# Substitutions in a minibinder against a streptococcal ArpU family regulator

A histidine sits on a helix of the target, an ArpU family phage transcriptional regulator from Streptococcus, in a site that also holds serines and many lysines and arginines.

Target sequence: MNIGQEEKRSKKELARNVLCQYRSLCRIAGVDYLTGDLLDSCIDQQNQRQNMALTEVNRIRKAIEGISSAIDKRILEMSFIGQKKVSVYEQMDILSISSSNYHRRKARALLEFIDHWQ

Starting minibinder, 74 residues: SEKELIQKIIKKQLSAGSPEAFLEGVSKIAKNGEAELAKKVLEQVLKEGIFKDDKEIVELIEDFIFNYEEIIAN

Predicted structure:
């Protein structure tokens, strides 16, 4: 195994770990329960944990928006960003892509995500 | 005997004639709820060097393995 492949695997692992926290961070930040600027201001002054979670939510959202391919972006959204996780096989059906195409695109998306997020 | 099963799967799926057909066959095993077995099949293929001369296929196999780890964990 060459060094370049180990670096890619490490980056994909980091990307998955960051993305797997997204739904929990949204709950901590109160994004699902909060609507409007006033609530954000109150939270900012009273709760450092919520403020840190909101900052991380925004960082993840920004990195996702940087994904160049719409299909690749949808794979990450269905896997990690949406309200419910869409199974890998359901994603393939929705996108009408082969297993090889899906796994190649997901690996590429994770590497692009982490490059934007870092 | 798991090693014997893995070897039978490799032999059967390689008979499909192309790396893409091999991966499609392994993918059906994972879809049927045997993602851990599918992962072990692919790990053994890498260990044996069956596709060593095709870097793109090796990287694709590693991508399959990586994503199967997510399926297994969930």
């Amino acid at each position: 195994m060459n060094i370049g492949q180990e670096e890619k695997r490490s980056k994909k692992e980091l990307a998955r770990n960051v993305l797997c926290q997204y739904r929990s961070l949204c709950r901590i930040a109160g994004v699902d329960y909060l609507t409007g600027d006033l609530l954000d201001s109150c939270i900012d002054q009273q709760n450092q944990r919520q403020n840190m979670a909101l900052t991380e939510v925004n960082r993840i959202r920004k990195a996702i928006e940087g994904i160049s391919s719409a299909i690749d972006k949808r794979i990450l959204e269905m896997s990690f960003i949406g309200q419910k996780k869409v199974s890998v096989y359901e994603q393939m059906d929705i996108l009408s892509i082969s297993s090889s195409n899906y796994h190649r695109r997901k690996a590429r998306a994770l590497l692009e995500f982490i490059d934007h997020w870092q | 005997s798991e090693k014997e099963l893995i070897q039978k799967i490799i032999k059967k799926q390689l008979s499909a004639g192309s790396p893409e057909a091999f991966l499609e066959g392994v993918s059906k095993i994972a879809k049927n709820g045997e993602a851990e077995l599918a992962k072990k099949v692919l790990e053994q293929v890498l260990k044996e060097g069956i596709f060593k001369d095709d870097k793109e296929i090796v990287e694709l196999i590693e991508d399959f393995i990586f994503n199967y780890e997510e399926i297994i964990a969930n």

All structures were modelled and every verdict on binding is a prediction drawn from them, not a measurement.

At the start, the binder's fourth helix supplied most of the interface. Its F64 lay against target S99, S100 and the histidine, H103, while its D63, E69 and E70 paired with basic target side chains. The second helix reached target Y89 and S99.

## Trial 1: N67D

N67D, in the fourth helix, was predicted to be beneficial. The aspartate kept the asparagine's hydrogen bond to target H103 and added a salt bridge to K106, so charge pairing probably helped. Elsewhere, binder E20 gained a salt bridge to target R104, and binder E24 replaced S27 in hydrogen bonding to target S99. The substitution was carried forward.

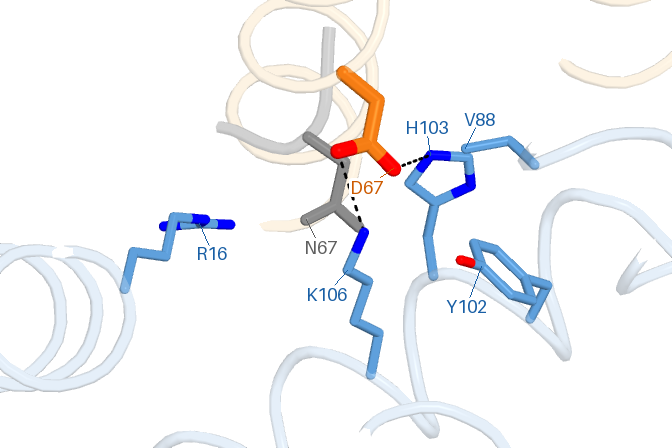
N67D near target H103 and K106, with the old side chain gray, the new one orange and target residues blue. Here and below, any dashes link polar atoms that lie close in one sampled model; a bond that most other predictions lack is treated as absent in the text.

## Trial 2: S18T

The loop substitution S18T came out neutral in the calculation. Neither serine nor threonine made lasting contact with the target, and S18 stayed.

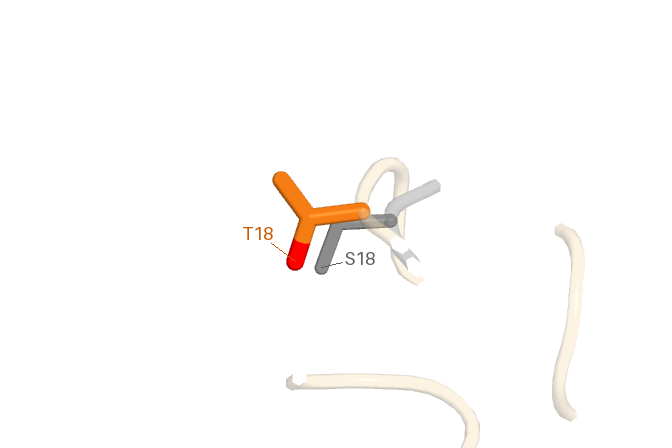
S18T, with no target residue close enough to draw.

## Trial 3: Q13E

In the first helix, Q13E was predicted to be tolerated, without gain. Neither side chain engaged the target, although binder E59 lost contact with target Q5. The substitution was set aside.

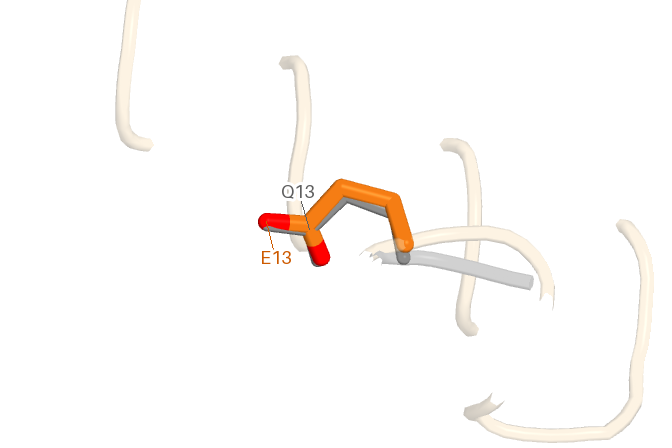
Q13E, with no target residue nearby.

## Trial 4: E62Y

E62Y, in the fourth helix, left predicted binding about the same. Tyrosine rested against target R9 where glutamate had formed a salt bridge. Binder E59 switched its own bridge from target K8 to R9, perhaps compensating. E62 was retained.

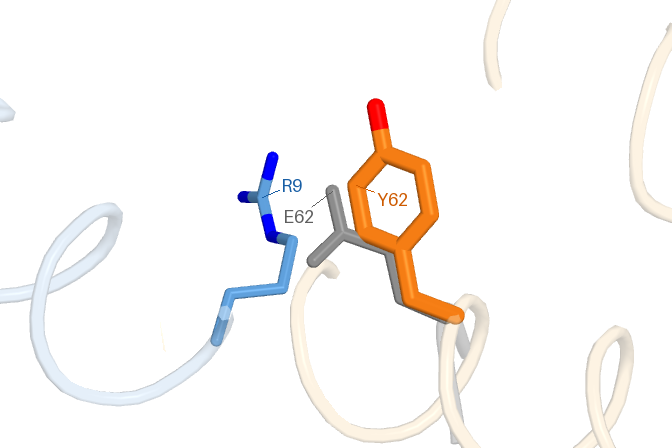
E62Y beside target R9.

## Trial 5: K55D

The calculation disfavored K55D, in the fourth helix. Aspartate preserved the contact with target Q5 and added a hydrogen bond to N2, but binder E59 lost its salt bridge to target K8. That loss may have outweighed the new bond, though E59 had spared the same bridge in trial 4, where it found another partner. K55 stayed.

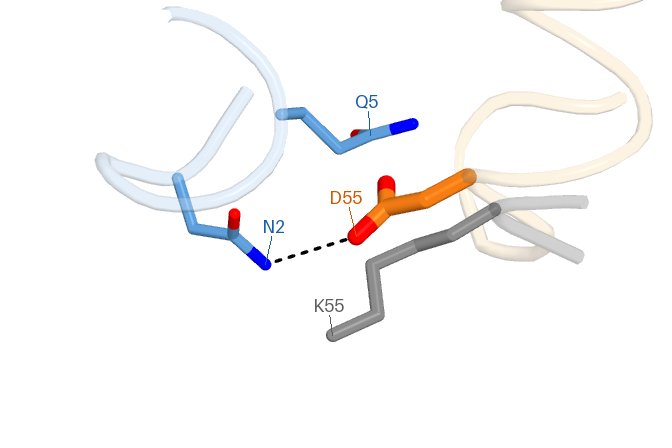
K55D with target N2 and Q5.

## Trial 6: F64L

F64L was predicted to be severely damaging. The phenylalanine had covered target S99, S100 and H103, and with leucine the binder could not be placed reliably. A broad, flat ring probably fits this patch better than a branched side chain.

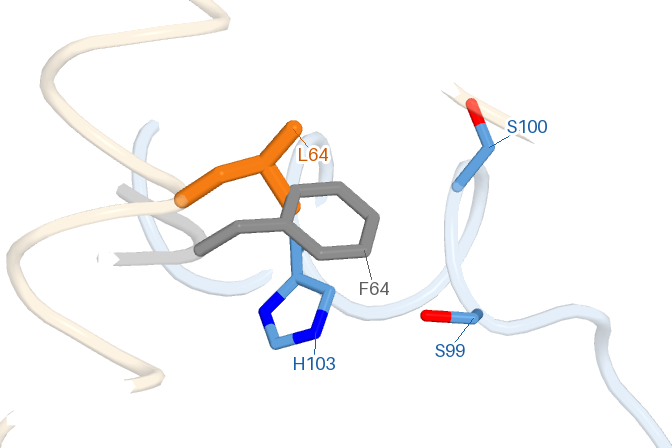
F64L with target S99, S100 and H103.

## Trial 7: E20Y

E20Y, in the second helix, was strongly disfavored by the calculation. Glutamate had touched target S100 and formed a salt bridge with R104. The variant had no dependable binding mode to inspect, but the lost charge or added bulk could be responsible.

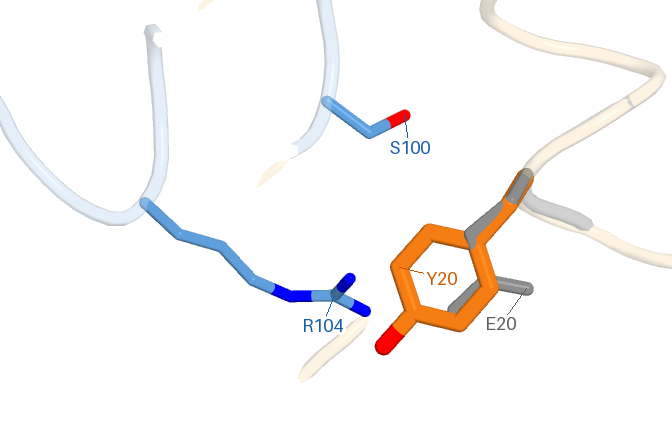
E20Y laid onto the earlier design's pose, near target S100 and R104.

## Trial 8: S27T, L60H and N74Y

Together, S27T, L60H and N74Y were predicted to be neutral. In the second helix, T27 turned a glancing contact with target S99 into a hydrogen bond. In the fourth, H60 hydrogen bonded to target S100 and R104, where leucine had leaned on H103 and R104. The terminal Y74 only grazed the target.

Binder E24, however, lost its bond to the backbone of target S99, so gains and losses may have cancelled. The best design so far still carried only N67D.

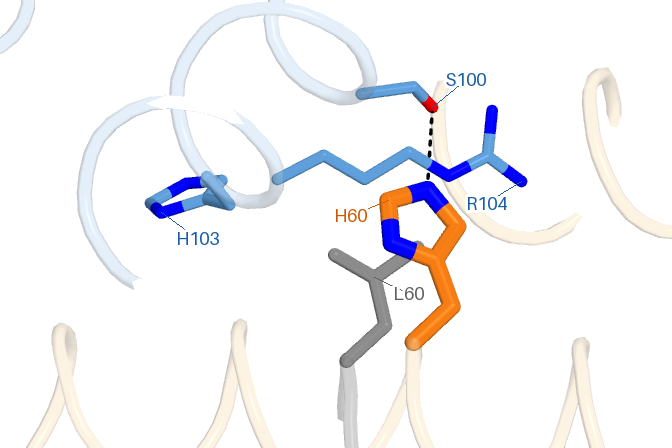
L60H among target S100, H103 and R104.

## Trial 9: K55L, D67Q and E70Y

The fourth-helix combination of K55L, D67Q and E70Y was predicted to be highly deleterious, and no credible complex emerged. Binder K55 had touched target Q5, while D67 and E70 had formed salt bridges to target K106 and K85, respectively. Removing both acids is a plausible cause, though this trial could not separate the substitutions.

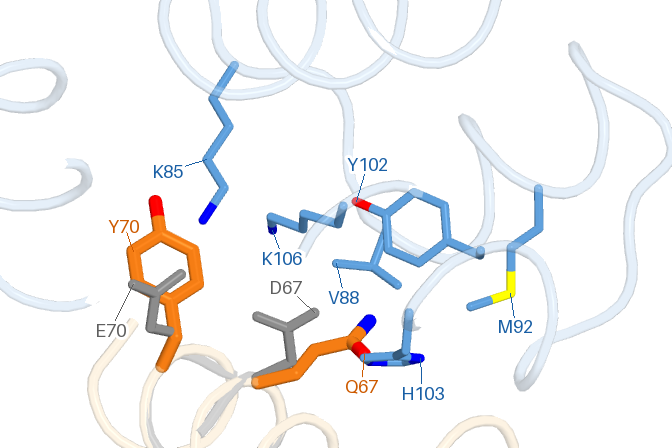
D67Q and E70Y laid onto the earlier pose, near target K85, H103 and K106.

## Trial 10: E24Q, E59H and D63F

The calculation heavily disfavored E24Q, E59H and D63F as a group, leaving the binder's placement uncertain. Binder E24 had hydrogen bonded to target S99, and E59 and D63 had paired with target K8 and K12. Lost polar contacts or crowding by the new rings might explain the result, but no single substitution could be blamed.

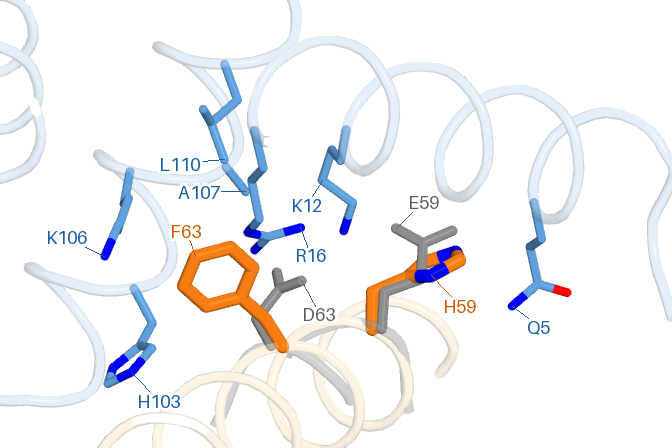
D63F and E59H laid onto the earlier pose, near target Q5, K12, R16 and H103.

## Trial 11: E70Q

On its own, E70Q was predicted to be very damaging, and it yielded no trustworthy arrangement of the two chains. Glutamine is close to glutamate in size but cannot form its salt bridge to target K85. This suggests that the charge itself mattered, which also fits trial 9.

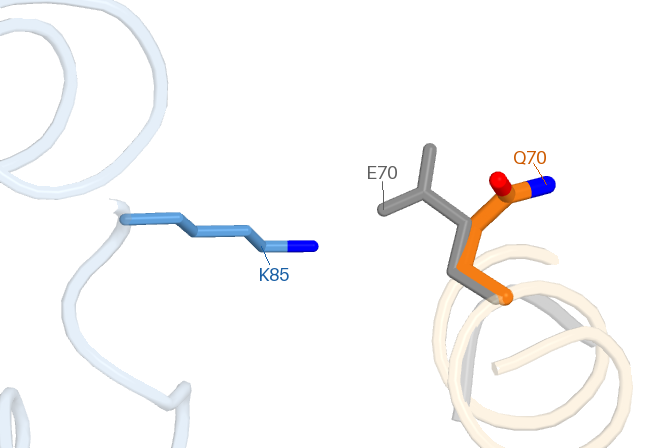
E70Q laid onto the earlier pose, beside target K85.

## Trial 12: Q13E, K55P and F64Y

Added to the N67D design, Q13E, K55P and F64Y were predicted to be advantageous. Binder Y64 kept the ring against target S99, S100 and H103, and added hydrogen bonds to S99 and to the backbone of both serines. Binder P55 touched target Q5 as lysine had, and binder E13 made no steady contact.

Q13E alone had been neutral, and the tyrosine hydroxyl is a likely contributor, but its effect was not isolated from the proline's. All three were carried forward.

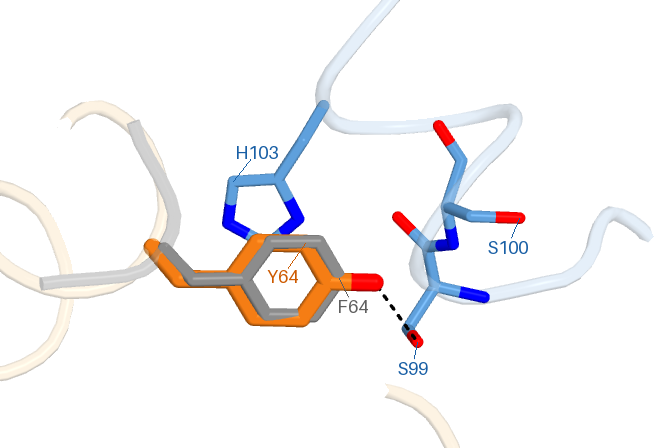
F64Y with target S99, S100 and H103.

## Trial 13: E24D, P55E and Y64L

Against the best design so far, E24D, P55E and Y64L were predicted to be sharply deleterious. No reliable complex was obtained. Leucine removed the ring and hydroxyl facing the target serines, echoing trial 6. The shorter D24 may also have fallen short of target S99, and the role of E55, replacing a contact with target Q5, was unresolved.

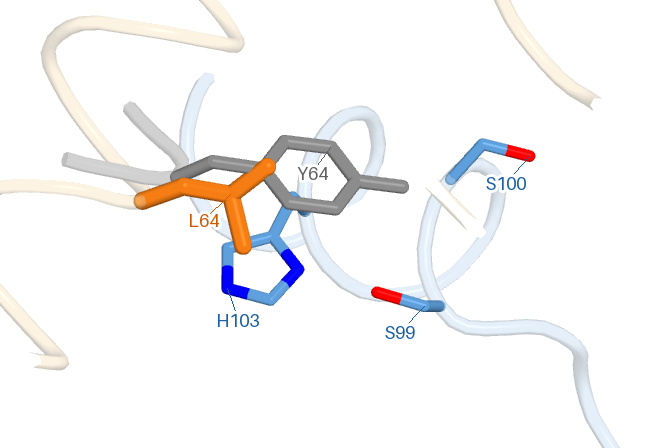
Y64L with target S99, S100 and H103.

## Trial 14: S27D, K31E and Y64I

S27D, K31E and Y64I were jointly disfavored by the calculation. Binder D27 gained a hydrogen bond to target Y89, and E31 lay against that ring as lysine had. Isoleucine touched only target H103, giving up both serines, while binder E24 lost a bond to target S99 and E59 its bridge to target K8. The result fits a preference for an aromatic residue at position 64, without isolating it. None of the three was kept.

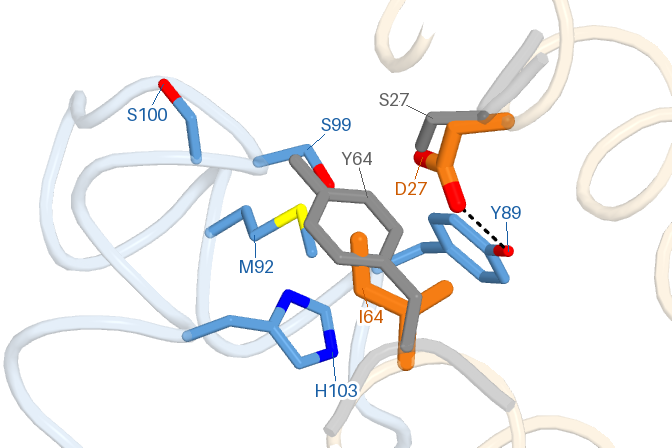
Y64I and S27D with target Y89, S99, S100 and H103.

## Trial 15: E20F, S27P and Y68F

A large penalty was predicted for E20F, S27P and Y68F, with no convincing bound model. E20F removed the salt bridge to target R104, as E20Y had. Binder S27 and Y68 had only brushed the target, though proline might have distorted the second helix. The set was discarded.

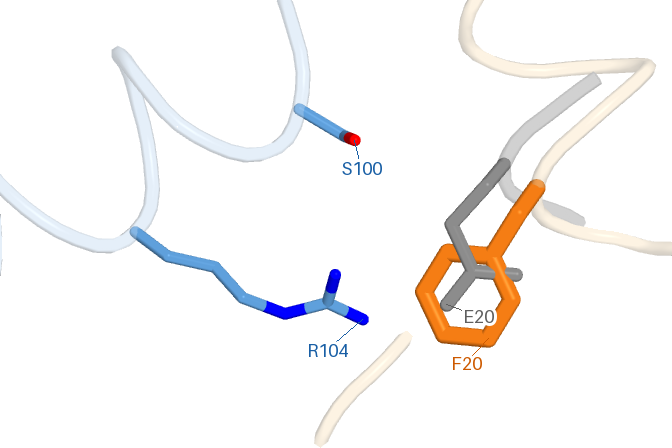
E20F laid onto the earlier pose, near target S100 and R104.

## Trial 16: D63A

The calculation strongly favored D63A, in the fourth helix. Alanine gave up salt bridges to target K12 and R16 and settled against H103. Binder K31 gained a backbone hydrogen bond to target Y89, and binder L60 and F66 gained contacts with target S100 and R9, though E20 and L60 lost some other packing.

A small, helix-favoring side chain may have let the helix seat better without the cost of burying a charge. That would be compatible with trial 10, which put a bulky phenylalanine here. D63A was kept.

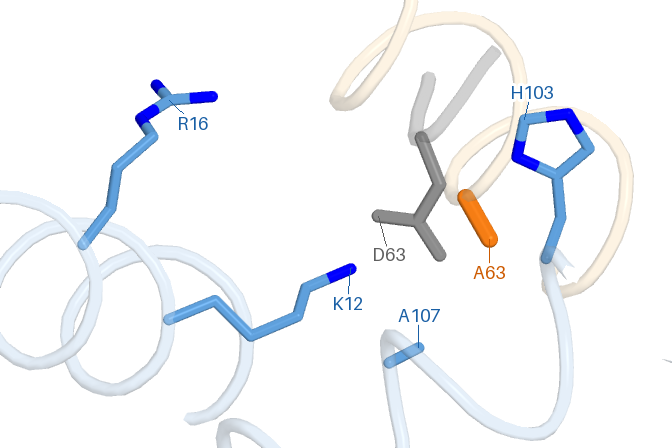
D63A among target K12, R16, H103 and A107.

## The resulting design

The best design overall combined Q13E, K55P, D63A, F64Y and N67D. It was predicted to bind far better than the start, with a confidently modelled interface.

Final sequence: SEKELIQKIIKKELSAGSPEAFLEGVSKIAKNGEAELAKKVLEQVLKEGIFKDDPEIVELIEAYIFDYEEIIAN

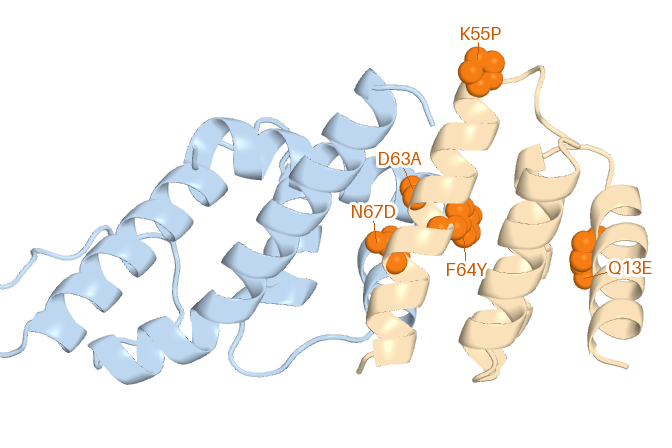
The whole final complex, with the target pale blue, the binder pale orange and side chains that differ from the start as orange spheres.

## What this target wants from a binder

Around target H103, the predictions favor a small residue at binder position 63, an aromatic ring at 64 and aspartate at 67. Tyrosine at 64 can also hydrogen bond to target S99 and S100. Farther out, they favor glutamates at binder positions 20 and 70, facing target R104 and K85. Binder E24, K31, E59, L60, F66 and E69 complete the modelled interface, although none was tested alone.

The predictions argue against leucine and probably isoleucine at 64, aromatic residues at 20, aspartate at 55 and loss of the charge at 70. They do not reward every salt bridge to this basic surface: the acid at 62 was dispensable, and at 63 alanine was much preferred.